The starting design is a 63-residue minibinder set against ribonuclease VapC from the Terrabacteria group. All structures and outcomes described here are computed predictions, and none has been measured.

Target sequence: MTPPLLYLLDTNICIFTMNRRPEQVGRRMQEVTSAGHRLGISSVTLHELWYGVRRSGRPDQNAARLSAFVGTLDVFDFGKDAAEAAAQIRAALASSGSPIGPYDVLIAGHAQSLNARVVTNNLGEFAHVPGLRCEDWTREEGEG

Starting binder: MKGMIPFQKIFAIIQILHKKGIINDEEFKELLFQLVQSDVAEEEIDEETKFLTREEQAEKLAQ

The predicted pose of the binder on its target:
């Protein structure tokens, strides 16, 4: 049996899950948790998700949906270790001419500080981060 | 629970069961995942309840 892994979901993966599209995202979440692994999000991601709720057409209904979704996983506070890791990533990417989005660099640093894998639909953005393990749960063999 | 839709009512019941210790943390997370992925959640997703991706939200603000 493999050791437990931690998966840190980016904002869009959370949104796909709550919208139930594409369906393979929810399926992969169930497979990962059934295998004994952990799912989490950064508090940076939580902030983005709550912002989306407050801007939505149905804030009260969507607040309940977000709260239930958050209850299925762990929330990790973005702290000093994450900040230092994110700064190192940002500097390295600037030096190599491959900067990524400002929230993405924070999530990448947070994932590195937690020794977590990032789940994203944007592998190309995160692929610039040396040593970061990433998965795209919107892709599967024979996409159906 | 005035004005609550079915999703909100089911979520509240699950929370009560967990708070009272009737279900443990693992059972709580599993029930919430099932609720989030259920037909109840799907029936409530429309243009007004759809969560926008980061890119979609940015496009809306630029209009």

The binder's first two helices lay Phe7, Phe11, Leu32 and Val36 around target Ala68. Its third helix brings Glu42 to target Arg20. The following loop runs along target Gly57 and Arg58 and sets Phe51 against target Ile15, Met18 and Val53. The fourth helix reaches target Asn12 and Tyr51.

Each trial alters the binder and is compared with the baseline, the best design so far.

## Trial 1: position 5

Loop residue Ile5, which rests against target Gln61, becomes threonine. With p.Ile5Thr, the predicted association with the target seems to improve, and the change is kept. Thr5 still touches target Gln61, while binder Ile45 gains contact with target Arg20. A smaller, polar side chain may suit the neighbouring glutamine better.

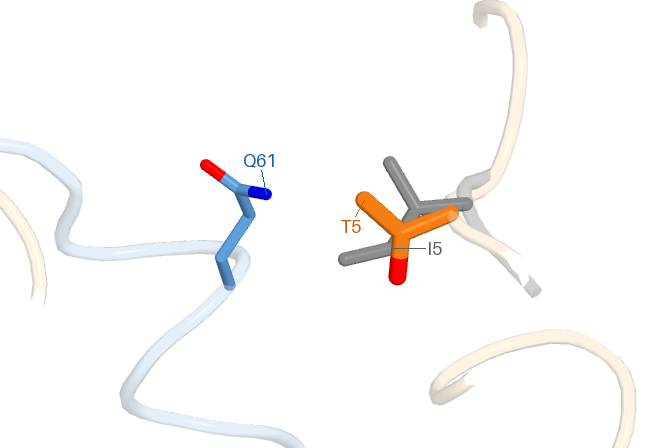
The p.Ile5Thr change beside target Gln61, with the old side chain gray, the new one orange and the target blue. Throughout, dashed lines are the polar contacts of just the one model drawn; a bond that most other predictions lack is treated as absent in the text.

## Trial 2: positions 7, 44 and 50

This trial combines p.Phe7Glu, p.Glu44Gln and p.Lys50Ile. Phe7 lies against target Ala64, Arg65 and Ala68; Glu44 only grazes target Gln61 and Arg65, and Lys50 target Asn19. The changes leave a much weaker predicted binder and are discarded. No reliable placement on the target emerges. Replacing a well-packed ring with a charge is a plausible cause, but the three effects cannot be separated.

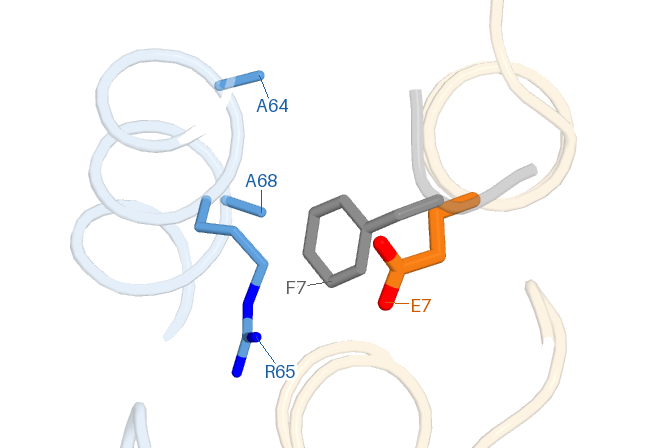
The p.Phe7Glu change with target Ala64, Arg65 and Ala68.

## Trial 3: position 55

Binder Glu55 hydrogen-bonds to target Asn12. If p.Glu55Leu goes ahead, the baseline is predicted to be by far the better binder, so it stays. Leu55 finds no lasting partner and the binder shifts, losing loop contacts with target Arg20, Gly57 and Arg58. A bulky hydrophobic group may be poorly accommodated at this polar site.

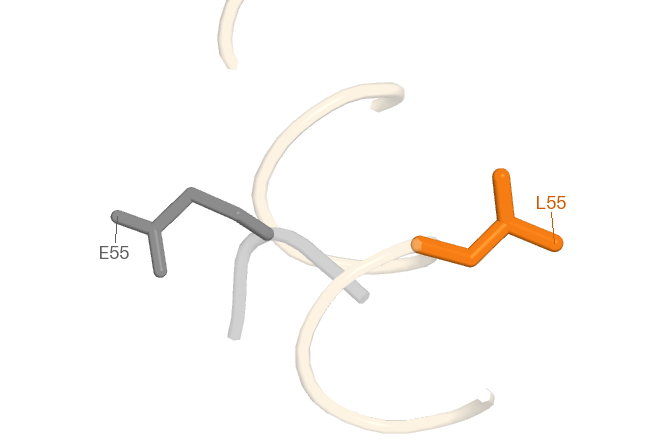
The p.Glu55Leu change, with the old binder laid onto the new pose.

## Trial 4: positions 7, 11 and 54

Here p.Phe7Glu accompanies p.Phe11Leu and p.Arg54Lys. Both rings touch target Ala68, while Arg54 forms salt bridges with target Glu48 and Asp104. Per the model, the combination probably lowers affinity greatly, and it is dropped. Glu7 pairs with target Arg65 but leaves target Ala64 and Ala68, which Leu11 touches. Lys54 keeps only the bridge to target Glu48. Lost aromatic packing may contribute, though no change is isolated.

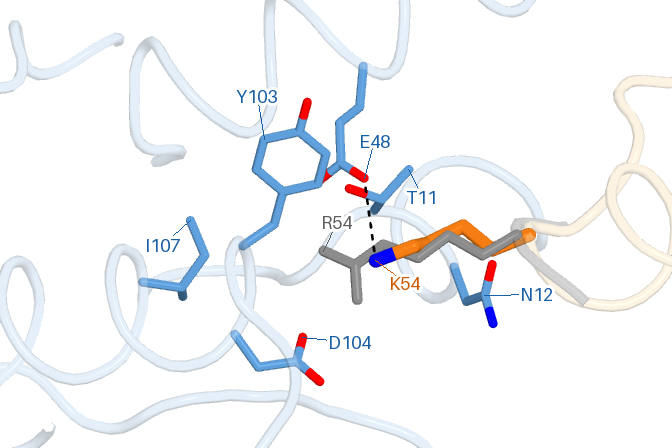
The p.Arg54Lys change with target Thr11, Asn12, Glu48 and Asp104.

## Trial 5: position 42

In the baseline, Glu42 forms salt bridges with target Arg20 and Arg21. With p.Glu42Asp, the modelled association seems to deteriorate, so glutamate stays. Asp42 retains target Arg20 but loses Arg21. The shorter side chain may hold its charge in a less favorable place.

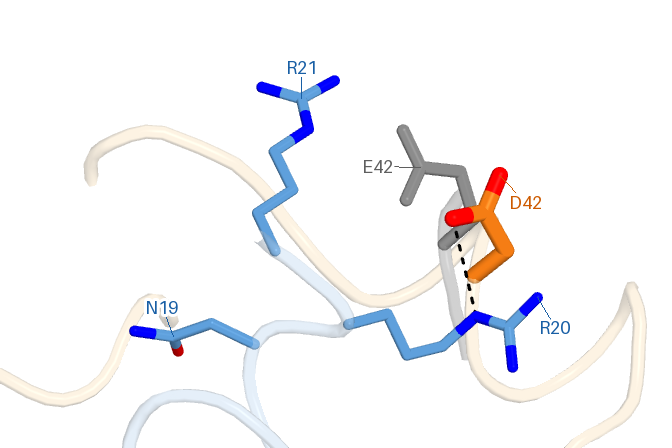
The p.Glu42Asp change with target Asn19, Arg20 and Arg21.

## Trial 6: position 42

The change p.Glu42Ala removes the carboxylate that pairs with those two target arginines. It leaves a binder predicted to be about equally good, and is not adopted. Ala42 still touches target Arg20, which loses binder Ile45 but gains a salt bridge from binder Asp39. That substitute bridge may explain why alanine fares better than aspartate; the bridge to target Arg21 appears dispensable.

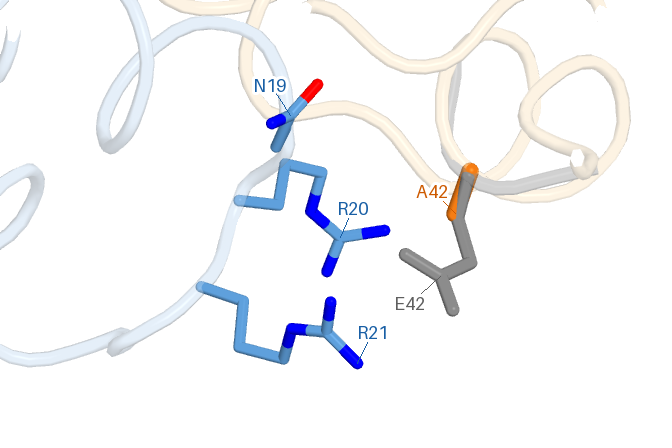
The p.Glu42Ala change with target Asn19, Arg20 and Arg21.

## Trial 7: position 55

Threonine replaces Glu55, the hydrogen-bond partner of target Asn12. If p.Glu55Thr goes ahead, the baseline is expected to be roughly matched as a binder, so it stands. Thr55 makes no stable contact, and the backbone of binder Arg54 also releases target Asn12. Neither bond seems essential, which suggests that leucine's penalty came from its own character.

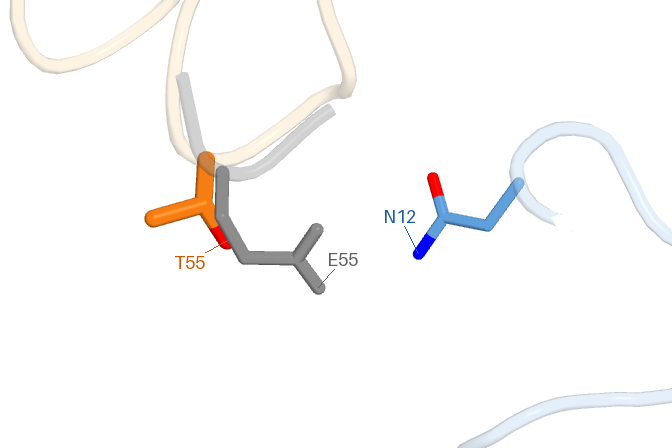
The p.Glu55Thr change beside target Asn12.

## Trial 8: position 55

The same glutamate beside target Asn12 now becomes methionine. Per the model, p.Glu55Met probably lowers affinity, and it is rejected. Met55 has no persistent target contact. All three replacements lose the hydrogen bond, but only the larger hydrophobic ones suffer, so the site seems to prefer polarity.

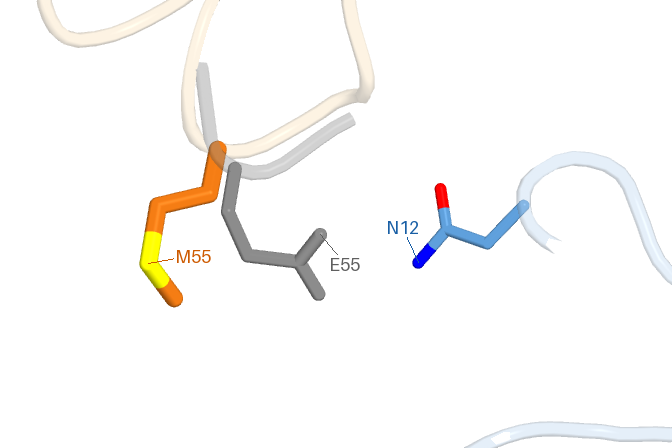
The p.Glu55Met change beside target Asn12.

## Trial 9: positions 29, 34 and 45

This trial joins p.Lys29Arg, p.Gln34Leu and p.Ile45Leu. Lys29 touches target Thr72 and pairs with Asp74, Gln34 has no regular partner, and Ile45 meets target Asn19 and Arg20. With these changes, the predicted association seems to hold, and none is carried forward. Arg29 keeps target Thr72 without the salt bridge, Leu34 stays unengaged, and Leu45 trades target Arg20 for Arg65. The effects may be small or may cancel.

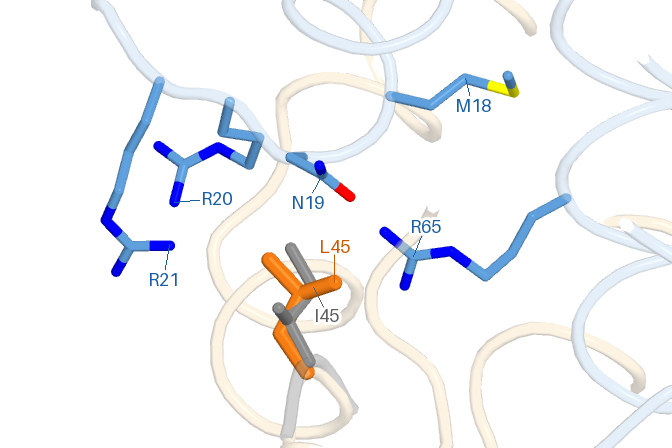
The p.Ile45Leu change with target Asn19, Arg20 and Arg65.

## Trial 10: position 49

Binder Thr49 leans on target Arg58, and its backbone hydrogen-bonds to target Asn62 and Arg65. The change p.Thr49Glu leaves a weaker predicted binder and is set aside. Glu49 gains a salt bridge with target Arg58 but loses the bond to Asn62. The loop's backbone fit may matter more than an added charge pair.

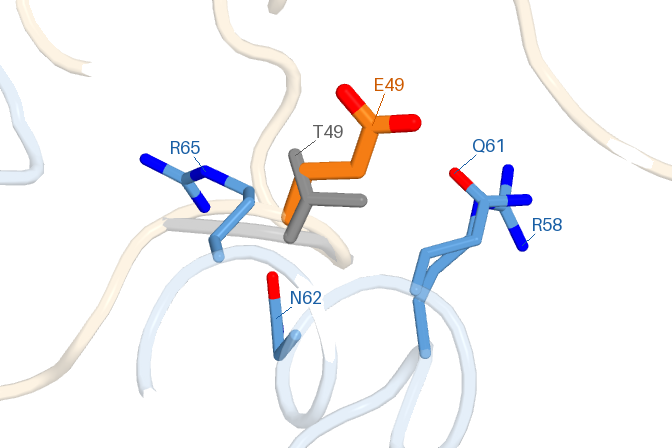
The p.Thr49Glu change with target Arg58, Asn62 and Arg65.

## Trial 11: positions 29, 37 and 46

Now p.Lys29Arg comes with p.Gln37Met and p.Asp46Asn. Lys29 contacts target Thr72 and Asp74, Gln37 hydrogen-bonds to target Thr17 and Arg20, and Asp46 has no lasting contact. If these go ahead, the baseline is predicted to be outperformed as a binder, so all three are kept. Arg29 retains the salt bridge and adds target Leu73. Met37 keeps its backbone bond to target Arg20, loses Thr17, and takes over target Gly26 from binder Phe33. Asn46 remains unengaged. The new packing may help, but no single change earns the credit.

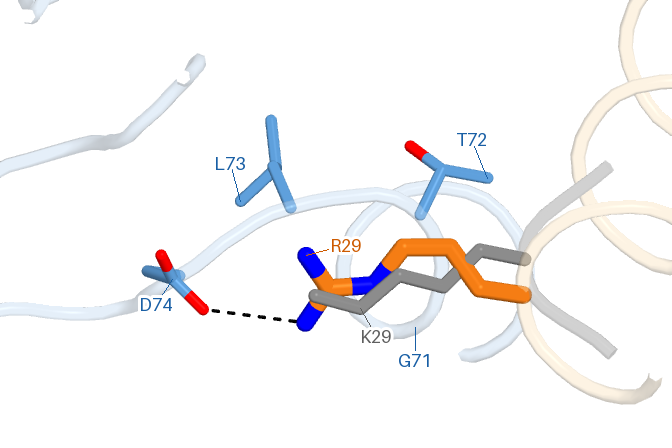
The p.Lys29Arg change with target Thr72, Leu73 and Asp74.

## Trial 12: position 37

Met37, which lies against target Gly26, reverts to glutamine. Per the model, p.Met37Gln probably does little to affinity, and methionine stays. Gln37 regains the bond to the backbone of target Thr17, and binder Phe33 returns to target Gly26. The previous gain therefore more likely comes from binder Arg29, Asn46 or both.

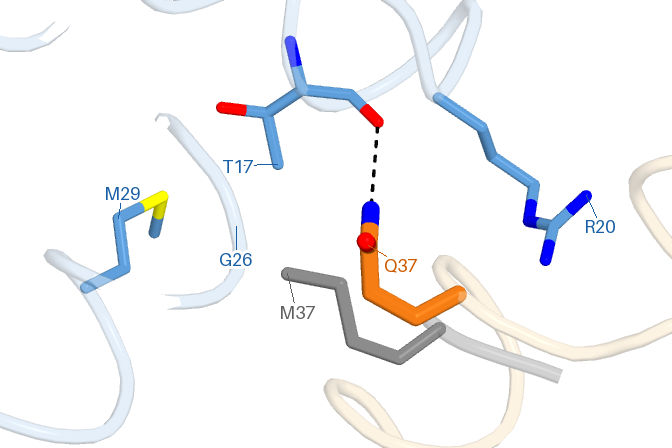
The p.Met37Gln change with target Thr17, Arg20 and Gly26.

## Trial 13: position 61

Leu61, in the binder's fourth helix, only brushes target Tyr51 and Arg55. With p.Leu61Asp, the computed association seems to improve, and the change enters the baseline. Asp61 packs against and hydrogen-bonds to target Tyr51 and forms a salt bridge with target Arg55, whose backbone now bonds to binder Lys60. A carboxylate complements both a hydroxyl and a positive charge, which likely explains the gain.

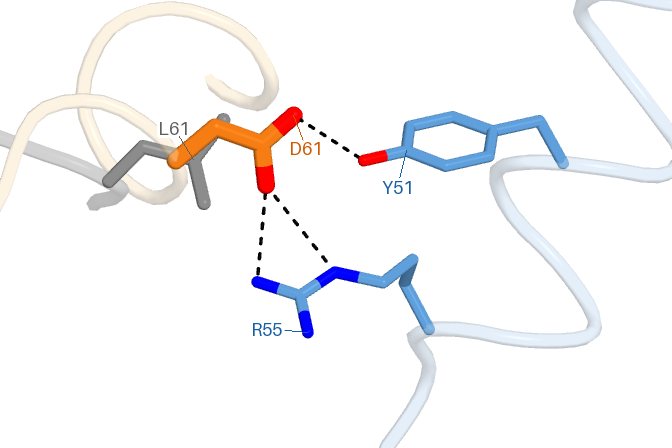
The p.Leu61Asp change with target Tyr51 and Arg55.

## Trial 14: position 54

Binder Arg54 pairs with target Glu48 and Asp104. The change p.Arg54Leu leaves a binder of about equal predicted strength, and arginine is retained. Leu54 loses both bridges but nestles against target Thr11, Glu48 and Tyr103, keeping its backbone bond to target Asn12. Packing apparently compensates for the charge pairs.

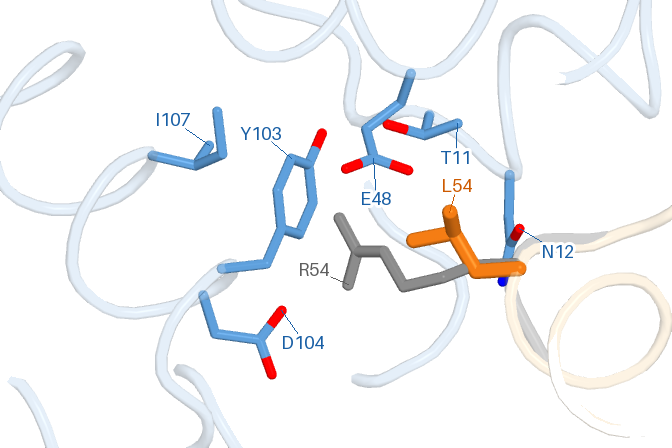
The p.Arg54Leu change with target Thr11, Glu48, Tyr103 and Asp104.

## Trial 15: position 8

Binder Gln8 bonds to the backbone of target Asp60 and touches target Gln61. If p.Gln8Ser goes ahead, the baseline's predicted binding is about matched, so glutamine remains. Ser8 only skims target Ala64, which binder Phe7 releases, while binder Glu44 gains a hydrogen bond to target Gln61. The contacts of Gln8 seem replaceable.

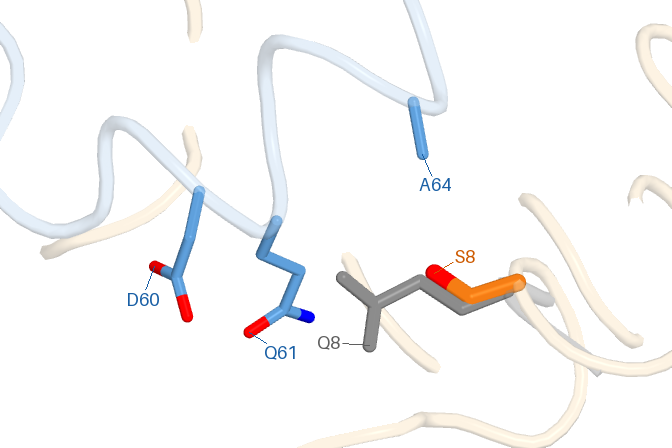
The p.Gln8Ser change with target Asp60, Gln61 and Ala64.

## Trial 16: position 48

The binder's own Glu48 makes backbone-to-backbone hydrogen bonds with target Gly57 and Arg58, plus a salt bridge with the latter. Per the model, p.Glu48Lys probably leaves affinity about the same, and it is not adopted. Lys48 puts a like charge near target Arg58, yet both backbone bonds survive. The main chain seems to do the work here.

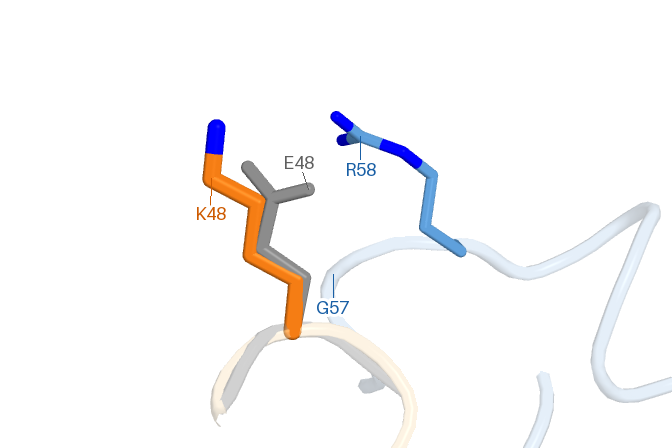
The p.Glu48Lys change with target Gly57 and Arg58.

## The resulting design

The best design is that of trial 13, carrying p.Ile5Thr, p.Lys29Arg, p.Gln37Met, p.Asp46Asn and p.Leu61Asp. It is predicted to bind far better than the start, with a confidently modelled interface.

Final binder: MKGMTPFQKIFAIIQILHKKGIINDEEFRELLFQLVMSDVAEEEINEETKFLTREEQAEKDAQ

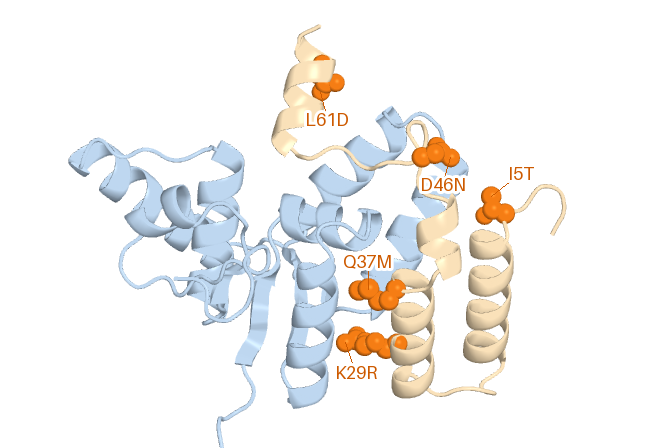
The final complex, with the target pale blue, the binder pale orange and side chains that differ from the start as orange spheres.

## What this target wants

The predictions favor a binder that covers the patch around target Ala68 with hydrophobic side chains at positions 7, 11, 32 and 36, and seats Phe51 against target Ile15, Met18 and Val53. That reading rests mainly on contacts, since none of these positions is varied alone. Backbone hydrogen bonds from binder positions 48 and 49 appear to secure the loop.

Elsewhere on the binder, the predictions favor threonine at 5, aspartate at 61 facing target Tyr51 and Arg55, and Arg29 together with Asn46. Position 55 accepts polar glutamate or threonine, 54 arginine or leucine, 42 glutamate or alanine, and 37 glutamine or methionine. The predictions argue against bulky hydrophobic residues at 55, aspartate at 42, glutamate at 49 and, less certainly, glutamate in place of Phe7.